# Substitutions in a nanobody against a YgjP-like protein

Target, an archaeal YgjP-like metallopeptidase domain-containing protein: MEKLKKLLIELKKEVGVDKDVKLKIVPMKEKIASLSIDTGILRLNRNVIEKLGEEELKYILLHELIHLKVNDVNHGSLFMEELEKYLEFEKTREIEIEMIKKLILEKRVR

Starting nanobody: DVQLVESGGGLVQPGGSLRLSCAASESIFNSLFLAWYRQGPGEQRELVAVISAGGFTVYADSVKGRFTISRDNAKNMVYLLMSNLRPEDTAVYYCNRGNLGPWGQGTQVTVSS

Folding the sequences together gives this model.
Amino acid sequence: MEKLKKLLIELKKEVGVDKDVKLKIVPMKEKIASLSIDTGILRLNRNVIEKLGEEELKYILLHELIHLKVNDVNHGSLFMEELEKYLEFEKTREIEIEMIKKLILEKRVR
Amino acid sequence: DVQLVESGGGLVQPGGSLRLSCAASESIFNSLFLAWYRQGPGEQRELVAVISAGGFTVYADSVKGRFTISRDNAKNMVYLLMSNLRPEDTAVYYCNRGNLGPWGQGTQVTVSS
Repeated sequence: MEKLKKLLIELKKEVGVDKDVKLKIVPMKEKIASLSIDTGILRLNRNVIEKLGEEELKYILLHELIHLKVNDVNHGSLFMEELEKYLEFEKTREIEIEMIKKLILEKRVR
Repeated sequence: DVQLVESGGGLVQPGGSLRLSCAASESIFNSLFLAWYRQGPGEQRELVAVISAGGFTVYADSVKGRFTISRDNAKNMVYLLMSNLRPEDTAVYYCNRGNLGPWGQGTQVTVSS
């Protein structure tokens, strides 16, 4: 929790998000994360984020902050253009591949 | 309740094509990953294709070059374009958000001469 809150503060400053963001780690069945643009409440799926390293967690936080910055829940060209300012395409690809391995391909129980 | 509805399956001859569709609720509208899985007779469910929020795609080796996953964010739809179909592609096909949440009933694809 404290590491995630610190990372969120750093990313908000870097991305330029002035709106308050309230981070909550909760059990979720159907989502990796959810953001309410109106209230700034960002929920992270406890069971999913326990499997992830800092690079993947940074990507999730960055992803949600960009939705808030562009005020758009879609993953259109504006979202992608903004994301590339903070993560190179090759780095983003590497992170997404690793998340696919950990969350989608792997069946391991810890 | 169920918020993923697969459609577009059917009976097709080898070498044929089908396009599967998945209508998704707005709750998966901003999902980081959307995927197609399939389950053949007597087999375990296996990943076919995945598409990320950024449009990056990954395919199972068995379908590379023949299948294309895509998403239409405006319509909240996910598609699987299946070309050059083979009998071994026969399965029930499911869409899902990276192996999370409930599974739908799927759509049957049968490839038979």

The target's site combines hydrophobic helical surface (Ile97, Ile100, Ile104), polar side chains (His63, Glu96) and a loop spanning Lys29 to Ile32. Numbering is sequential along each chain, not by an antibody scheme.

All structures and binding outcomes here are computed, and none has been measured. Each mutant is built on and compared with the incumbent, the best design so far.

## 1. G54D and L100R

Q: Does the G54D/L100R mutant bind better or worse than the starting design?

A: Far worse, by prediction. The binder's Gly54 lies near target Glu96, and its Leu100 rests against Glu30 and Lys31. Like charges may repel at either spot, but no reliable pose emerges to check.

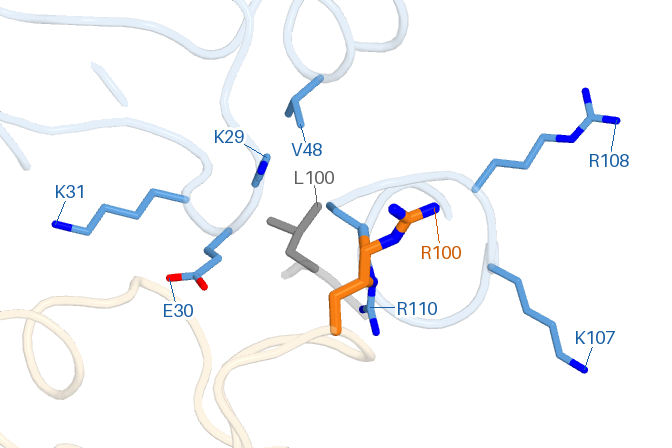
L100R near target Lys29, Glu30 and Lys31, with the old side chain gray, the new one orange and target residues blue. Only one of the repeated predictions is pictured each time, with dashes for its possible hydrogen bonds; the text follows the consensus of the predictions, so the two can differ.

## 2. F56D and G101Y

Q: Would F56D with G101Y mature affinity?

A: No, predicted affinity erodes sharply. Phe56 in CDR2 covers target Arg93 and Ile97, while Gly101 skims the Lys29 loop. The mutant's placement is uncertain; lost hydrophobic cover or added bulk could be responsible.

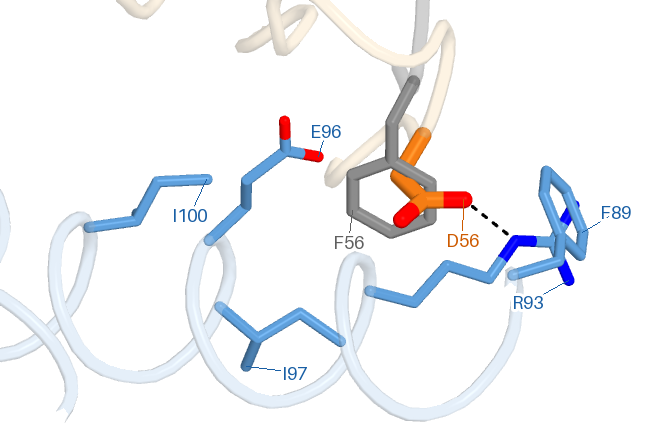
F56D beside target Arg93, Ile97 and Ile100.

## 3. F56Y

Q: Is F56Y favourable or unfavourable for binding?

A: Neither; it is predicted to be neutral. The ring keeps target Ile97 and trades Arg93 for Ile100, apparently an even exchange.

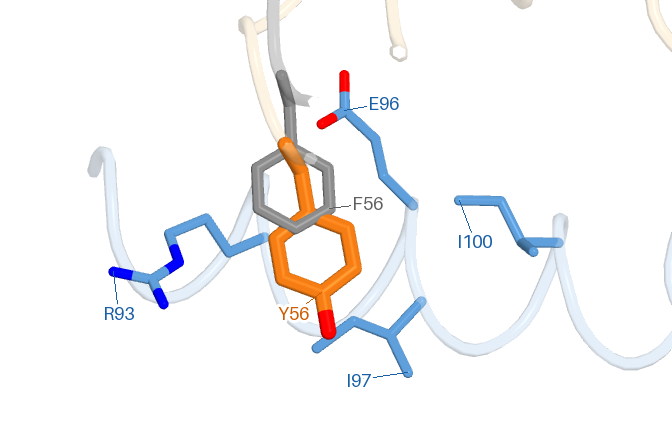
F56Y beside target Arg93, Ile97 and Ile100.

## 4. F56P and G98Q

Q: May I ask whether F56P with G98Q is bad news?

A: Yes, predicted binding falls. Proline removes the ring lying on target Ile97, and glutamine enlarges a CDR3 glycine near Leu103 and Ile104. Without a trustworthy pose, the cause stays open.

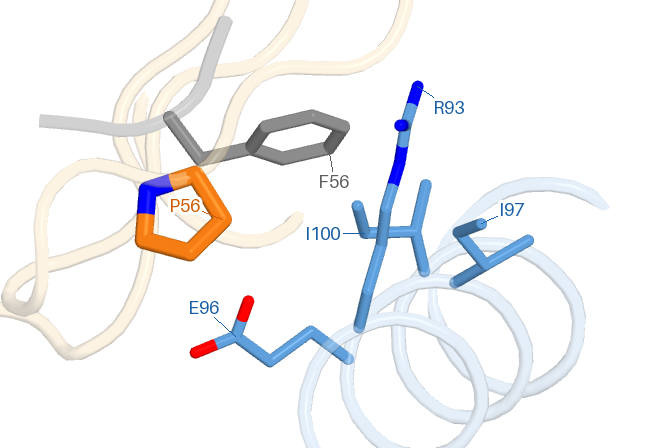
F56P near target Arg93, Glu96 and Ile97.

## 5. L32P and L100G

Q: Is L32P with L100G worth it?

A: Probably not; a large drop is predicted. The binder gives up leucines that touch target Ile32, Tyr59 and His63 (from CDR1) and Glu30 and Lys31 (from CDR3). No convincing complex results, plausibly because packing is lost.

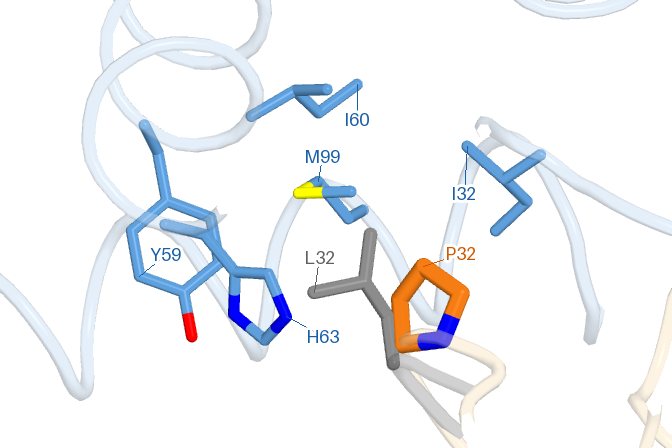
L32P laid onto the earlier pose, near target Ile32, Tyr59 and His63.

## 6. F56I and R97K

Q: Does F56I with R97K bind better or worse than the incumbent?

A: About the same, by prediction. The binder's Ile56 still meets target Arg93, and its Lys97 preserves arginine's hydrogen bond to the Glu30 backbone. Position 56 seems not to require a ring.

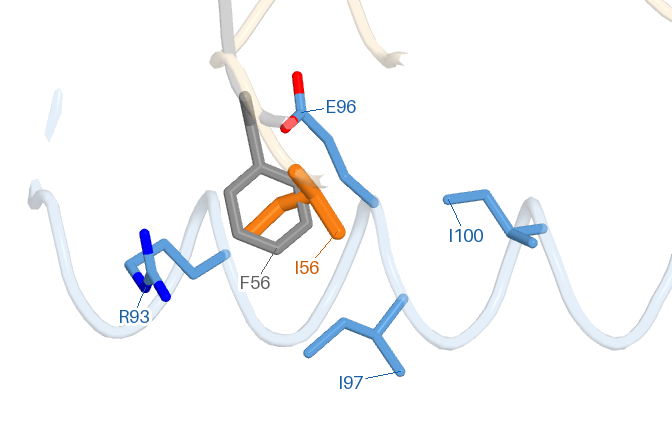
F56I near target Arg93 and Ile97.

## 7. G54S

Q: Would G54S count as affinity-maturing?

A: Yes, predicted affinity rises, and this becomes the incumbent. Glycine only brushes target Met80 and Glu96. Serine hydrogen-bonds to Glu96 through both backbone and hydroxyl, so a small donor appears to suit this carboxylate.

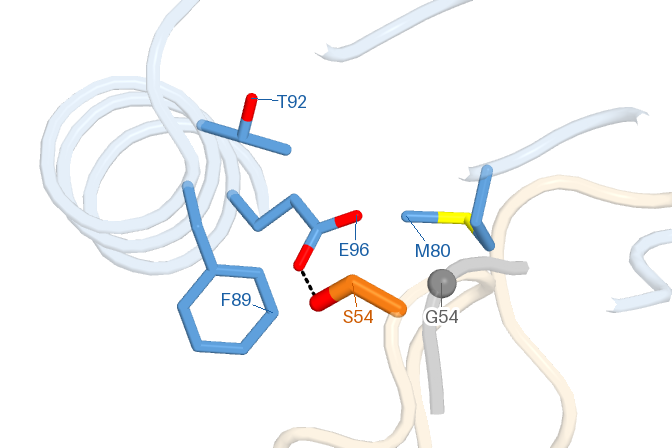
G54S among target Met80, Thr92 and Glu96.

## 8. F33H and F56H

Q: Are F33H and F56H together favourable or unfavourable?

A: Strongly unfavourable in the prediction. The binder's Phe33 sits against target Ile32, Met99, Ile100 and Ile104, and Phe56 also lies on isoleucines. Histidine may be too polar for these surfaces, though the pose is unresolved.

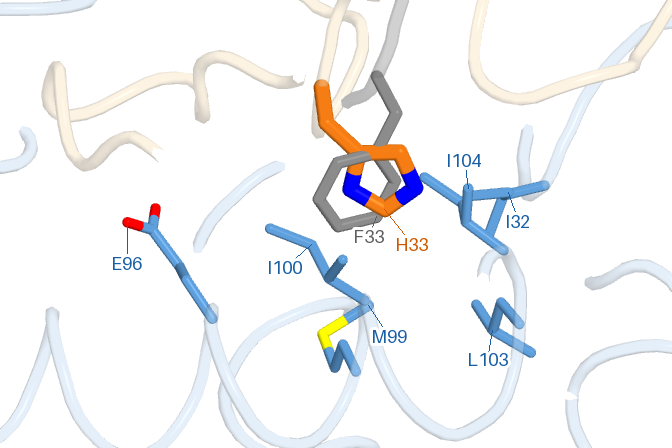
F33H near target Met99, Ile100 and Ile104.

## 9. L32Y and F56Y

Q: Is L32Y with F56Y bad news for binding?

A: No, it is predicted to be good news, and both are kept. The binder's Tyr32 retains leucine's contacts, packs against target Ile60, and hydrogen-bonds to Glu64 and the Ile60 backbone. Tyr56 keeps phenylalanine's partners. Since F56Y alone looked neutral earlier, L32Y is the likelier contributor.

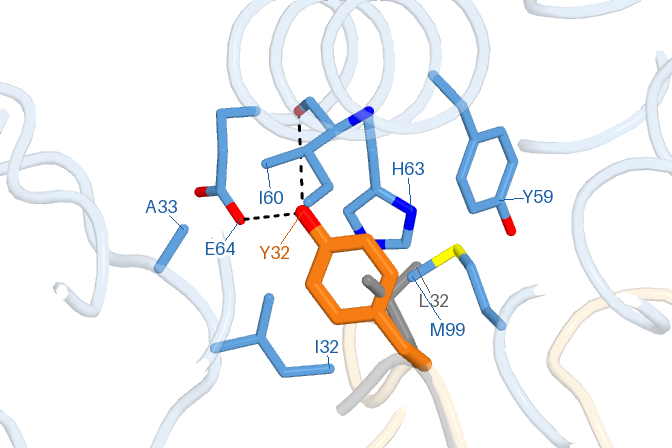
L32Y among target Tyr59, Ile60, His63 and Glu64.

## 10. G98D

Q: Is G98D worth making?

A: Probably, yes; a gain is predicted, and it carries forward. Glycine grazes target Ile104, whereas aspartate leans on Ile32. Elsewhere, the binder's Tyr32 gains a hydrogen bond to His63, and Ala53's backbone one to Glu96. Aspartate finds no charged partner, so the benefit may be indirect.

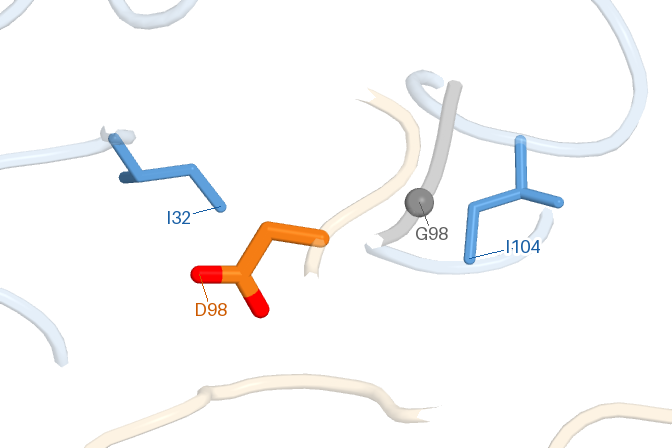
G98D near target Ile32 and Ile104.

## 11. F29Y and F33W

Q: Does F29Y with F33W bind better or worse?

A: Neither, as modelled. The binder's Tyr29 settles against target His67 and Phe79, and Trp33 reaches Ile32 and Leu103. However, its Val58 leaves Ile100 and its Asp1 nears the like-charged Glu30, perhaps offsetting those additions.

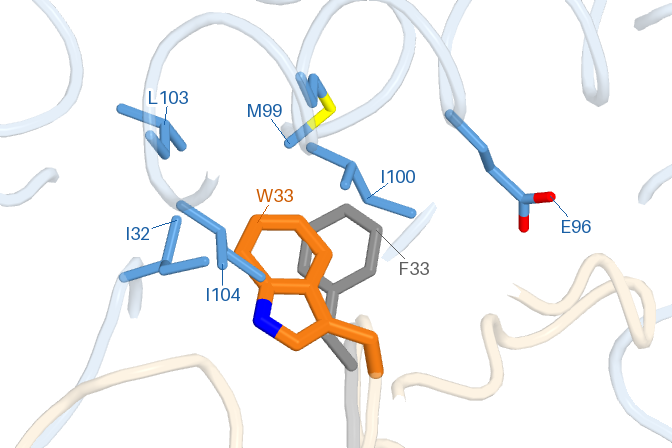
F33W among target Ile32, Met99, Leu103 and Ile104.

## 12. Y32D and F33L

Q: Would Y32D with F33L mature affinity?

A: No, predicted affinity drops steeply, with no dependable pose. Both CDR1 rings go: Tyr32, which bonds to target His63 and Glu64, and Phe33, which covers Met99 and Ile100. Aspartate might also repel Glu64.

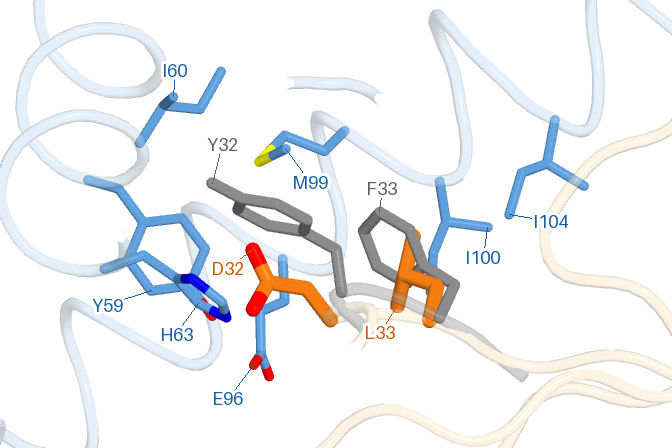
Y32D and F33L laid onto the earlier pose, near target Tyr59, His63, Met99 and Ile100.

## 13. F29W and A53F

Q: Is F29W with A53F favourable or unfavourable?

A: Favourable by prediction, giving a new incumbent. Phe29 hardly reaches the target, but Trp29 spreads over His67, Asp72, His75, Gly76 and Phe79. Phe53 keeps alanine's backbone bond to Glu96 and adds packing with His63, Phe79, Met80 and Leu83. The rings probably fill unused space, though their shares cannot be separated.

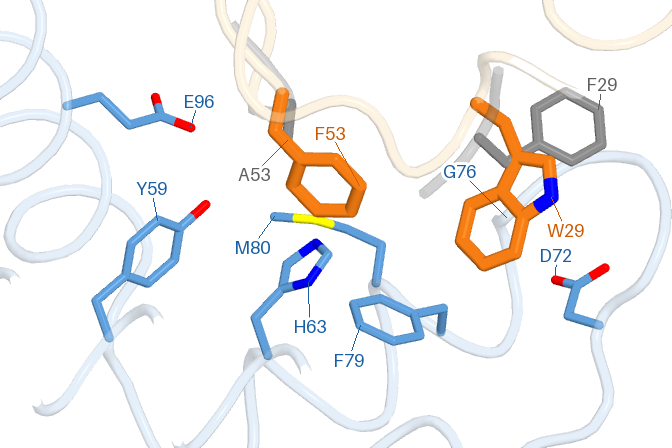
F29W and A53F around target His63, Asp72, Phe79 and Met80.

## 14. F33R and G55D

Q: Might F33R with G55D be bad news?

A: Yes, very bad news for predicted binding. Arginine brings charge to the target's hydrophobic Met99, Ile100 and Ile104, while aspartate replaces a CDR2 glycine near Arg93. Burying that arginine could be costly, but the model cannot settle on a pose.

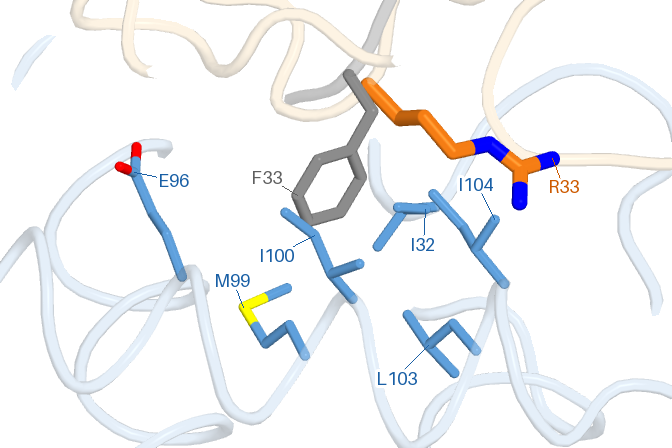
F33R laid onto the earlier pose, near target Met99, Ile100 and Ile104.

## 15. S54V

Q: Is S54V worth it?

A: Not for binding; little change is expected. Valine loses the hydroxyl's bonds to target Arg93 and Glu96 but keeps the backbone bond to Glu96. New packing, including Met80, Phe89 and Thr92, seems to compensate.

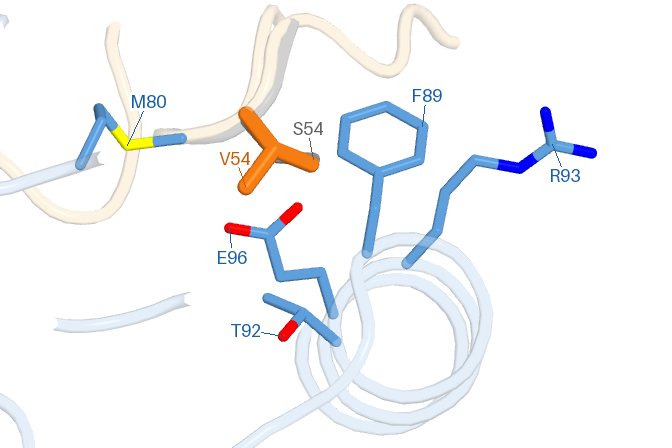
S54V among target Met80, Phe89, Thr92 and Glu96.

## 16. N30D and Y56V

Q: Does N30D with Y56V bind better or worse?

A: Better, by prediction, and both substitutions stay. Asn30 simply touches target His67, while Asp30 also hydrogen-bonds to it. Val56 holds Arg93 and Ile97 but releases Ile100, and CDR2 loses some hydrogen bonding. The His67 bond may outweigh these losses, but neither substitution is tested alone.

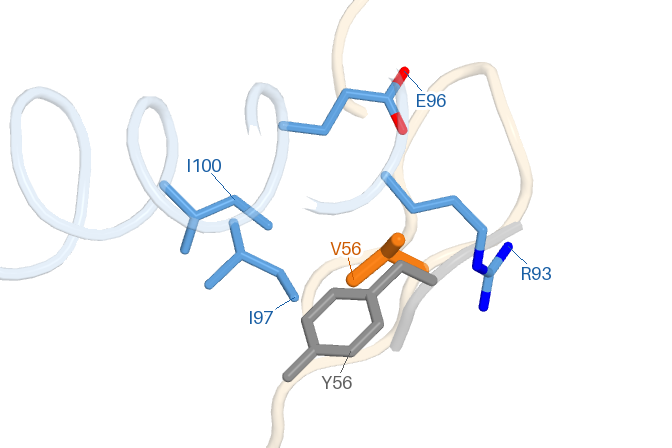
Y56V beside target Arg93, Ile97 and Ile100.

## 17. S52W

Q: Would S52W be an affinity-maturing change?

A: No, it erodes predicted affinity. Tryptophan adds packing with target Met99 and Ile100 but forfeits serine's hydrogen bond to Glu96. The binder's Trp29 also loses packing with His67, Asp72 and His75, suggesting that the bulk shifts the nanobody.

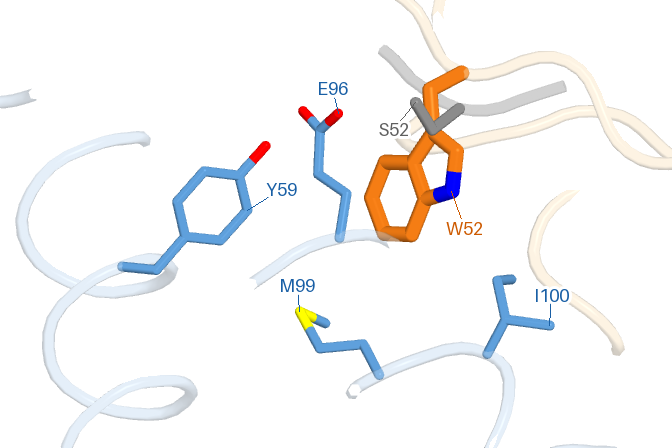
S52W near target Glu96, Met99 and Ile100.

## 18. S52I and S54R

Q: Is S52I with S54R favourable or unfavourable?

A: Markedly unfavourable, as computed. The binder's Ile52 meets target Ile100 and its Arg54 forms a salt bridge with Glu96, but both serines' hydrogen bonds vanish. Trp29 loses packing with His67, Asp72 and Phe79. The new contacts apparently cannot repay the disrupted fit.

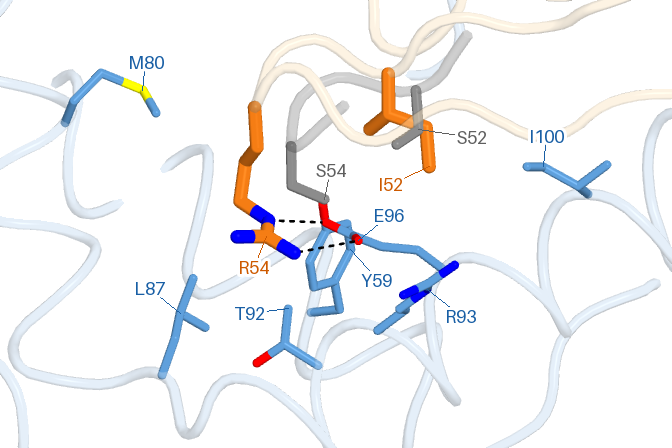
S52I and S54R around target Met80, Glu96 and Ile100.

## What this target wants

The best design overall is mutant 16, which carries F29W, N30D, L32Y, A53F, G54S, F56V and G98D. Its modelled interface is confident, and it is predicted to bind far better than the start.

Final sequence: DVQLVESGGGLVQPGGSLRLSCAASESIWDSYFLAWYRQGPGEQRELVAVISFSGVTVYADSVKGRFTISRDNAKNMVYLLMSNLRPEDTAVYYCNRDNLGPWGQGTQVTVSS

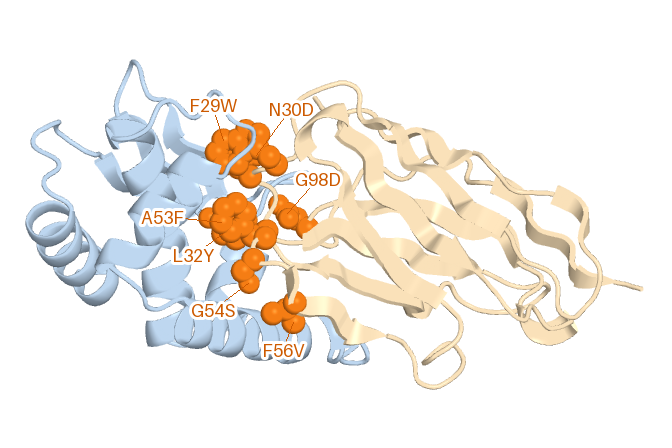
The final complex, with the target pale blue, the binder pale orange and side chains that differ from the start as orange spheres.

The predictions favor aromatic side chains at the core of the binder's interface. Tyr32 packs on the target's Tyr59 helix and bonds to His63 and Glu64, Phe33 covers the Met99, Ile100 and Ile104 patch, and Trp29 and Phe53 meet around Phe79.

They also favor a small hydrogen-bond donor at binder position 52, facing Glu96, and serine or valine at 54. Asp98 helps the computed result, and Asp30 is a plausible partner for target His67. Position 56 tolerates aromatic or branched hydrophobic residues.

On these predictions, avoid bulk at 52. Be wary too of polar or charged residues at 33, aspartate or proline at 32 and 56, charge at 54, and replacing the binder's Leu100, although those warnings rest on paired substitutions.